Scientist: The target is a DUF2283 domain-containing protein, possibly just one domain of it: MEMRIEIDKEVDAAYIYFKEISPGEVKKTISLNESINIDLDKDGKTIGIEILDASENLPISALKSLKANN

The starting binder is a nanobody: DVQLVESGGGLVQAGGSLRLSCAASGFTFSDYRMYWGRQAPGKGREWVSGISANGDATAYASSVKGRFTISRDNAKNTLYLQMNNLKPEDTALYYCAKQTEGGAYHFYWGQGTQVTVSS

Modelled complex:
Amino acid sequence: MEMRIEIDKEVDAAYIYFKEISPGEVKKTISLNESINIDLDKDGKTIGIEILDASENLPISALKSLKANN
Amino acid sequence: DVQLVESGGGLVQAGGSLRLSCAASGFTFSDYRMYWGRQAPGKGREWVSGISANGDATAYASSVKGRFTISRDNAKNTLYLQMNNLKPEDTALYYCAKQTEGGAYHFYWGQGTQVTVSS
Repeated sequence: MEMRIEIDKEVDAAYIYFKEISPGEVKKTISLNESINIDLDKDGKTIGIEILDASENLPISALKSLKANN
Repeated sequence: DVQLVESGGGLVQAGGSLRLSCAASGFTFSDYRMYWGRQAPGKGREWVSGISANGDATAYASSVKGRFTISRDNAKNTLYLQMNNLKPEDTALYYCAKQTEGGAYHFYWGQGTQVTVSS
């Protein structure tokens, strides 16, 4: 399993991958709130989470780790 | 080749409406989350709205929520942004974007369509 989190610093958005995601593999997306979307596969398993406005929606320790490693 | 071609921009008075379109080609449109972003003069590019691959989830930047509506027609490979109650601060080059594949989480941006809102 290759779980990872990535950030696009230009638009301040992050994505948590629970696995590599192939095109079309996301079959349903559930909005948790204004900034957080949960991506599910055909079996209802969570395969990723999109976090918009990452600077407002992740703890500062996570942001520091992500920005240092990117 | 991935192509994103935006259209529907123009000059509009404050309080007015515009509908932007983005014609997509070179990839399986229905497989990808899509976005609108914008860049005002002298500023960096910012996200405006996003929509899931099948359209079941949408997101909006706080500055446009309640005024803008994102939609998609997967049969026509087209993304839309309905912009209502436009304000001068909405003046920007508006871009269609898709999430890229591969090792990094990035956005693939179109060429943009200009929206100018006069007071």

Where does it sit?

Colleague: Across the target's strands and neighbouring loops, where exposed Tyr15, Tyr17 and Val11 lie among acidic Asp8, Asp39 and Glu50. Numbering is sequential along each chain, not an antibody scheme. Every structure and outcome here is computed rather than measured.

Scientist: How does the first round go, with p.His106Gly + p.Phe107Tyr in the binder's CDR3?

Colleague: It is predicted to bind worse, so the starting design remains the parent sequence. Position 106 only grazes target Asp8 either way. Tyr107 keeps target Val11 and gains a hydrogen bond to Glu50, but stops resting against Asp8, while binder Asp56 loses target Thr29. Neither swap can be blamed alone.

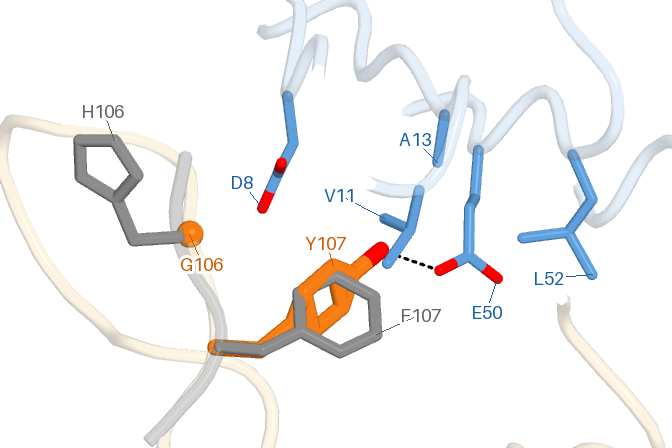
The swaps p.His106Gly + p.Phe107Tyr, old side chains gray and new orange, with target Asp8, Val11 and Glu50 in blue. Throughout, dashed lines are the polar contacts of just the one model drawn; the discussion ignores those that don't recur across predictions.

Scientist: What about p.Arg33Asn + p.Asp56Thr, in CDR1 and CDR2?

Colleague: Predicted binding is far worse, with no reliable placement of the nanobody. In the parent sequence, Arg33 forms salt bridges with target Asp39 and Glu50, and Asp56 hydrogen-bonds to the backbone of target Thr29. Removing a positive charge beside those acids is plausibly costly, though the swaps aren't separated.

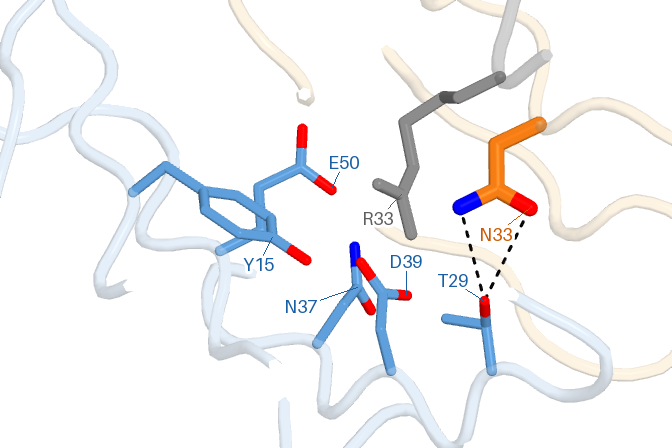
The swap p.Arg33Asn near target Asp39 and Glu50.

Scientist: And p.Glu101Leu in CDR3?

Colleague: That is predicted to bind better and becomes the parent sequence. Glutamate touches target Pro23, whereas leucine nestles against Tyr15, Tyr17 and Ile21, its backbone hydrogen-bonding to Tyr17. A nonpolar side chain probably suits this greasy patch. Binder Tyr35 and Gln99 also gain contacts with target Leu52 and Glu50, respectively, although binder Asp56 releases Thr29.

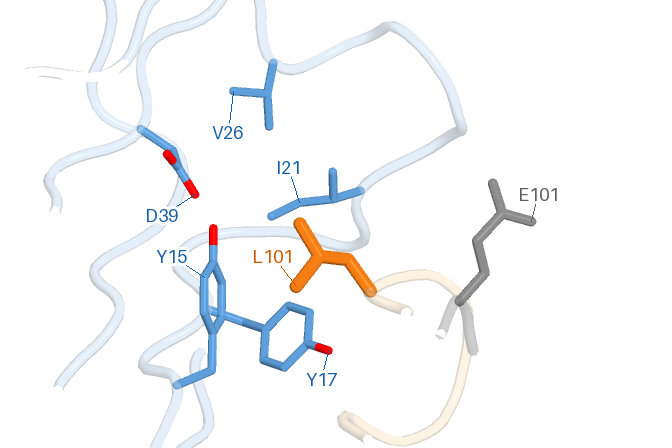
The swap p.Glu101Leu by target Tyr15, Tyr17 and Ile21, with the old binder overlaid on the new pose.

Scientist: What comes of p.Tyr32Phe + p.Tyr105Leu, in CDR1 and CDR3?

Colleague: The pair is predicted to bind far worse. Before the swaps, Tyr32 touches target Pro23, while Tyr105 lies across the target's strands, including Ala13 through Tyr15, and hydrogen-bonds to Glu50. Leucine lacks that ring and hydroxyl, a likely cost, but there is no trustworthy new pose to inspect.

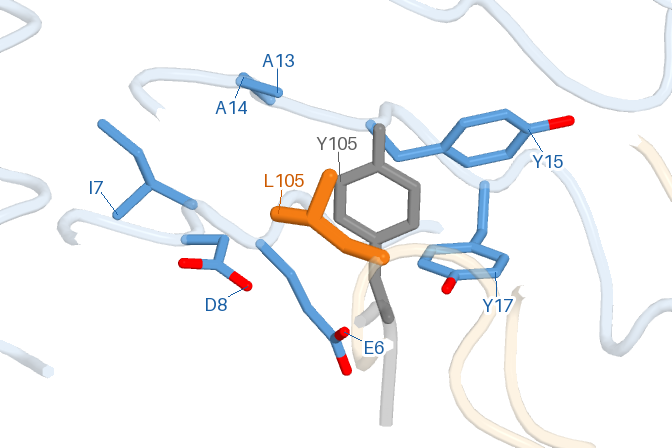
The swap p.Tyr105Leu among target Glu6, Ala13 and Tyr15.

Scientist: How does p.Phe107Leu fare?

Colleague: Worse binding is predicted. Phenylalanine covers target Val11 and Ala13 and makes a backbone hydrogen bond to Asp8. Leucine merely brushes Asp8 and Val11, suggesting it is too small to fill the space.

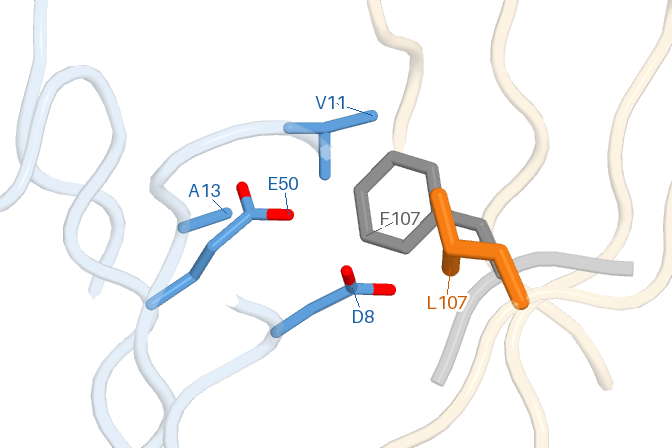
The swap p.Phe107Leu beside target Asp8, Val11 and Ala13.

Scientist: And p.Tyr105Phe alone?

Colleague: It is predicted to bind far worse, and no dependable pose emerges. Only the hydroxyl is removed, which suggests that the hydrogen bond to target Glu50 helps hold the ring in place.

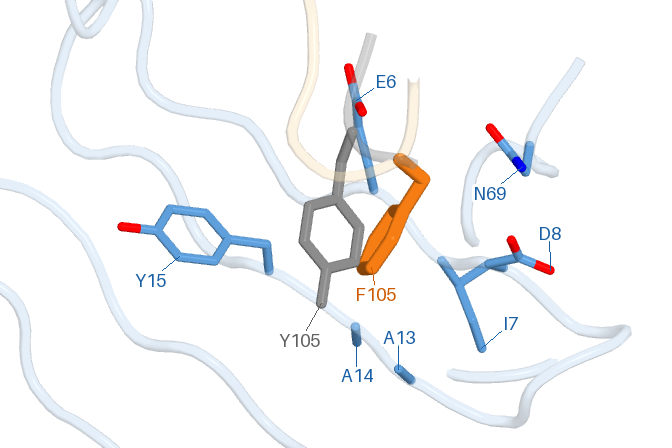
The swap p.Tyr105Phe with target Asp8, Ala13 and Tyr15.

Scientist: What happens with p.Ala53Pro + p.Ala104Gly, in CDR2 and CDR3?

Colleague: This design is predicted to bind better, and both swaps join the parent sequence. Ala53 has no consistent contact, and proline only skims target Val26 and Thr29. Position 104 grazes target Glu6 and Tyr17 either way, and binder Gly103 loses a backbone hydrogen bond to target Arg4. The contacts don't explain the gain; loop shape might.

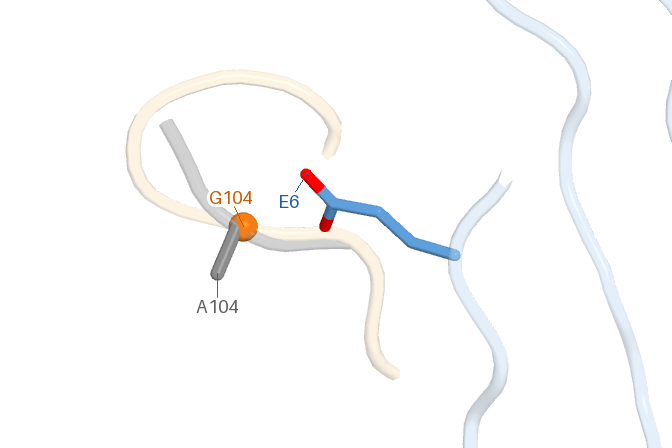
The swap p.Ala104Gly next to target Glu6.

Scientist: What does p.Phe107Leu do in this parent sequence?

Colleague: Here it is predicted to bind far worse. Leucine gives up target Ala13 and the backbone bond to Asp8, and scarcely reaches Val11. Binder Leu101 also loses target Tyr15, so the ring may support other parts of CDR3.

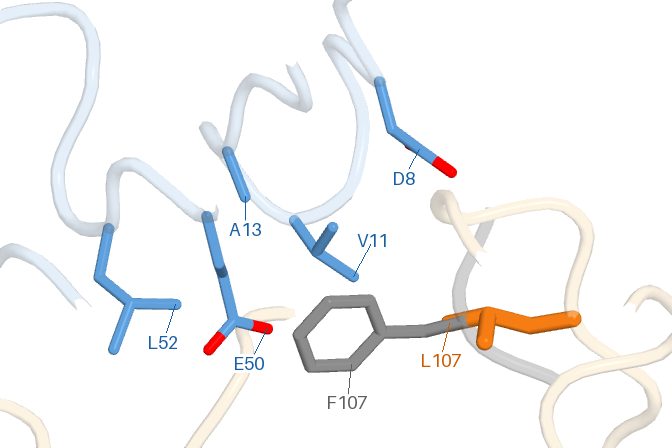
The swap p.Phe107Leu near target Val11, Ala13 and Leu52.

Scientist: And together, p.Tyr105Phe + p.Phe107Leu?

Colleague: They are predicted to bind worse. Phe105 touches target Asp8, Ala13, Glu50 and Leu52 but loses the hydrogen bonds to Glu6 and Glu50, and Leu107 finds no lasting contact. The drop is smaller than with either swap alone, which the contacts leave unexplained.

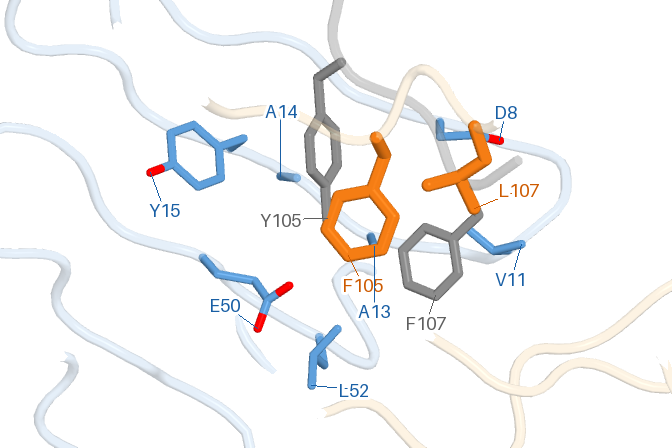
The swaps p.Tyr105Phe + p.Phe107Leu with target Asp8, Ala13 and Glu50.

Scientist: How about p.Arg33Lys + p.Tyr105Ile?

Colleague: Much worse, by prediction. Lysine keeps the salt bridge to target Glu50 and adds Asp39. Isoleucine retains most of tyrosine's packing but cannot hydrogen-bond to Glu50. The pose shifts, and binder Asp31 and Arg45 lose interactions with target loops. Conserving the charge at 33 doesn't seem enough to carry this pair.

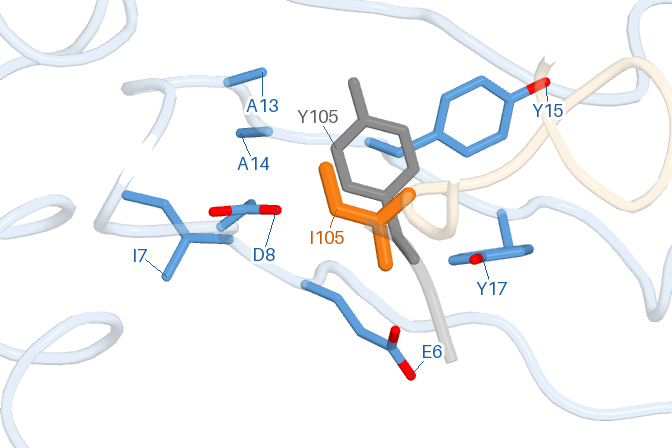
The swap p.Tyr105Ile against target Ala13, Tyr15 and Tyr17.

Scientist: What follows from p.Asp56Tyr + p.Tyr105Met?

Colleague: That variant is predicted to bind far worse, with its position left uncertain. Tyrosine cannot reproduce Asp56's current salt bridge to target Lys28, and methionine has no hydroxyl for target Glu50. Either loss could contribute.

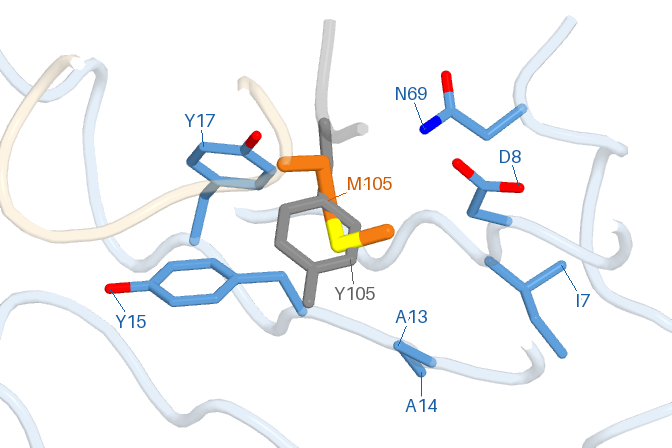
The swap p.Tyr105Met near target Asp8, Tyr15 and Tyr17.

Scientist: And p.Tyr105Met + p.Phe107Tyr?

Colleague: Again, far worse binding is predicted. Methionine covers much of the same surface without bonding to target Glu50. Tyr107 bonds to Glu50 instead but leaves target Val11 and Ala13, and the nanobody shifts. A hydroxyl supplied from 107 apparently doesn't replace Tyr105.

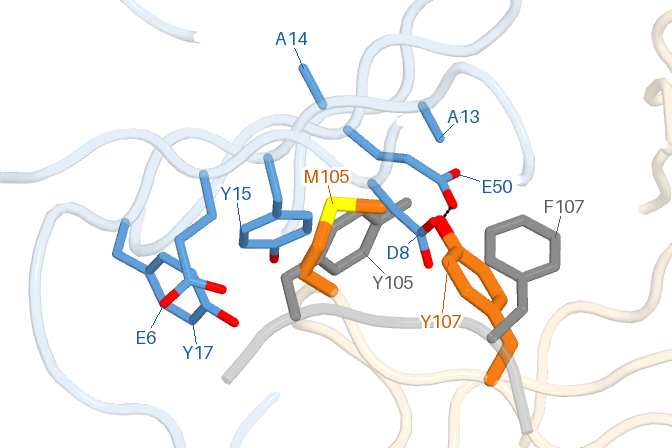
The swaps p.Tyr105Met + p.Phe107Tyr with target Ala13, Tyr15 and Glu50.

Scientist: What about p.Asp56Thr + p.Tyr105Asp?

Colleague: This round's design is predicted to bind much worse. Threonine loses the salt bridge to target Lys28. Asp105 trades broad packing for a negative charge near target Asp8, where repulsion is likely, and binder Leu101 lets go of target Tyr17.

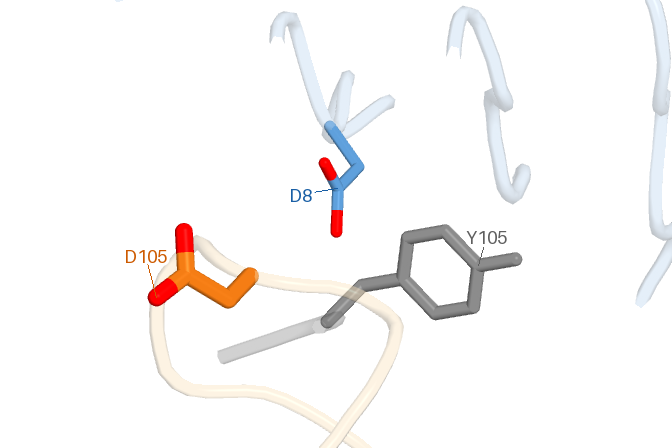
The swap p.Tyr105Asp beside target Asp8, with the old binder overlaid on the new pose.

Scientist: How does p.Ser52His + p.Leu101Tyr turn out?

Colleague: Predicted binding is far worse. In CDR2, His52 keeps serine's contact with target Thr29 and adds hydrogen bonds to Ser31 and Asn37. Tyr101 retains target Tyr15 and Ile21 and reaches Val26, but loses Tyr17 and its backbone bond. The added bulk at either position may unsettle the fit.

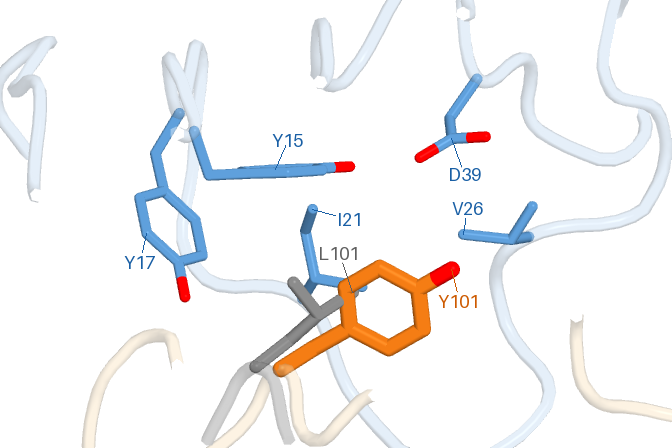
The swap p.Leu101Tyr among target Tyr15, Tyr17, Ile21 and Val26.

Scientist: And the reversal, p.Pro53Ala?

Colleague: It is predicted to bind far worse, so proline stays. This isolates Pro53 as important, at least alongside Gly104. Only faint contacts with target Val26 and Thr29 disappear, so proline may act by restraining the CDR2 backbone.

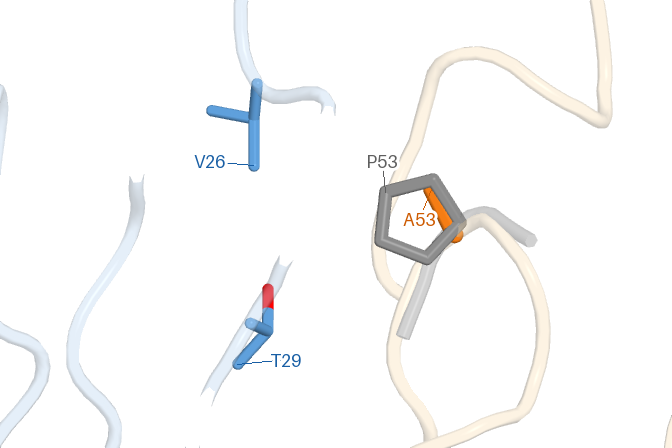
The swap p.Pro53Ala by target Val26 and Thr29.

Scientist: What does p.Asp31Tyr + p.Gly102Asp do, in CDR1 and CDR3?

Colleague: The pair is predicted to bind better, and both are kept. Tyr31 rests on target Pro23 and Gly24 as aspartate does, perhaps covering them more fully. Position 102 goes from grazing target Ile21 to lying against Pro23. Other contacts are traded: binder Trp47 gains target Val11, for instance, while binder Gln99 loses its bond to target Glu50. The credit can't be divided between the swaps.

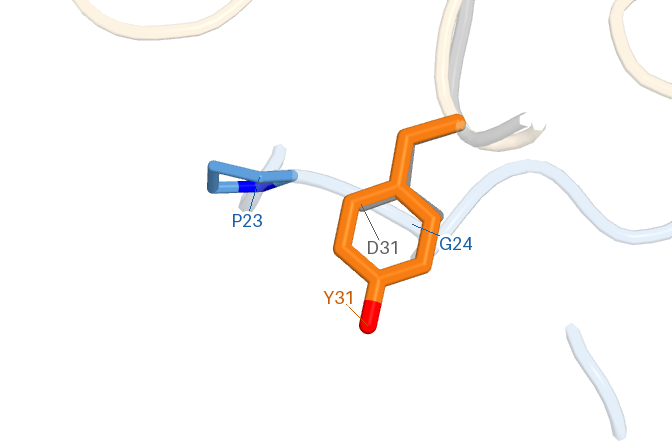
The swap p.Asp31Tyr beside target Pro23 and Gly24.

Scientist: Which design is best overall?

Colleague: The one carrying p.Asp31Tyr + p.Ala53Pro + p.Glu101Leu + p.Gly102Asp + p.Ala104Gly. It is predicted to bind far better than the start, with a confidently modelled interface. Its sequence is: DVQLVESGGGLVQAGGSLRLSCAASGFTFSYYRMYWGRQAPGKGREWVSGISPNGDATAYASSVKGRFTISRDNAKNTLYLQMNNLKPEDTALYYCAKQTLDGGYHFYWGQGTQVTVSS

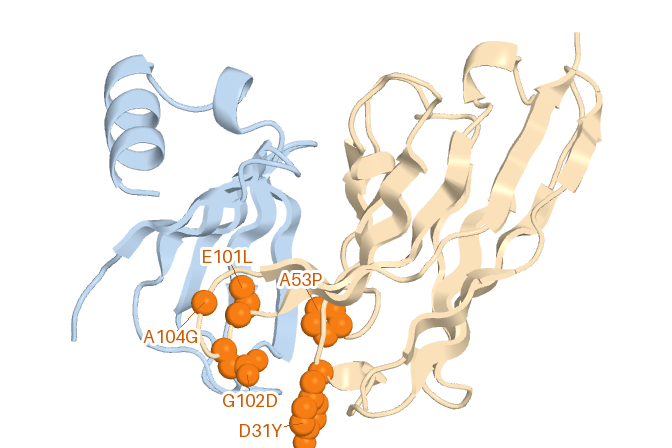
The whole final complex, target pale blue and binder pale orange, with side chains that differ from the start as orange spheres.

Scientist: So what does this target want from a binder?

Colleague: The predictions favor a CDR3 with tyrosine at 105, its ring across the strands and its hydroxyl toward target Glu50; phenylalanine at 107 against target Val11; and leucine at 101 in the target's Tyr15, Tyr17 and Ile21 patch. They also favor proline at 53 and, as a pair, Tyr31 and Asp102 around target Pro23. Positively charged Arg33 complements target Asp39 and Glu50, though no swap tests it alone. Framework Arg45, Trp47 and Trp109 make contact but are untested.

They disfavor every replacement tried for Tyr105, including an acid near target Asp8, as well as shrinking Phe107. Extra hydrogen bonds don't appear to pay when they come at the expense of existing packing.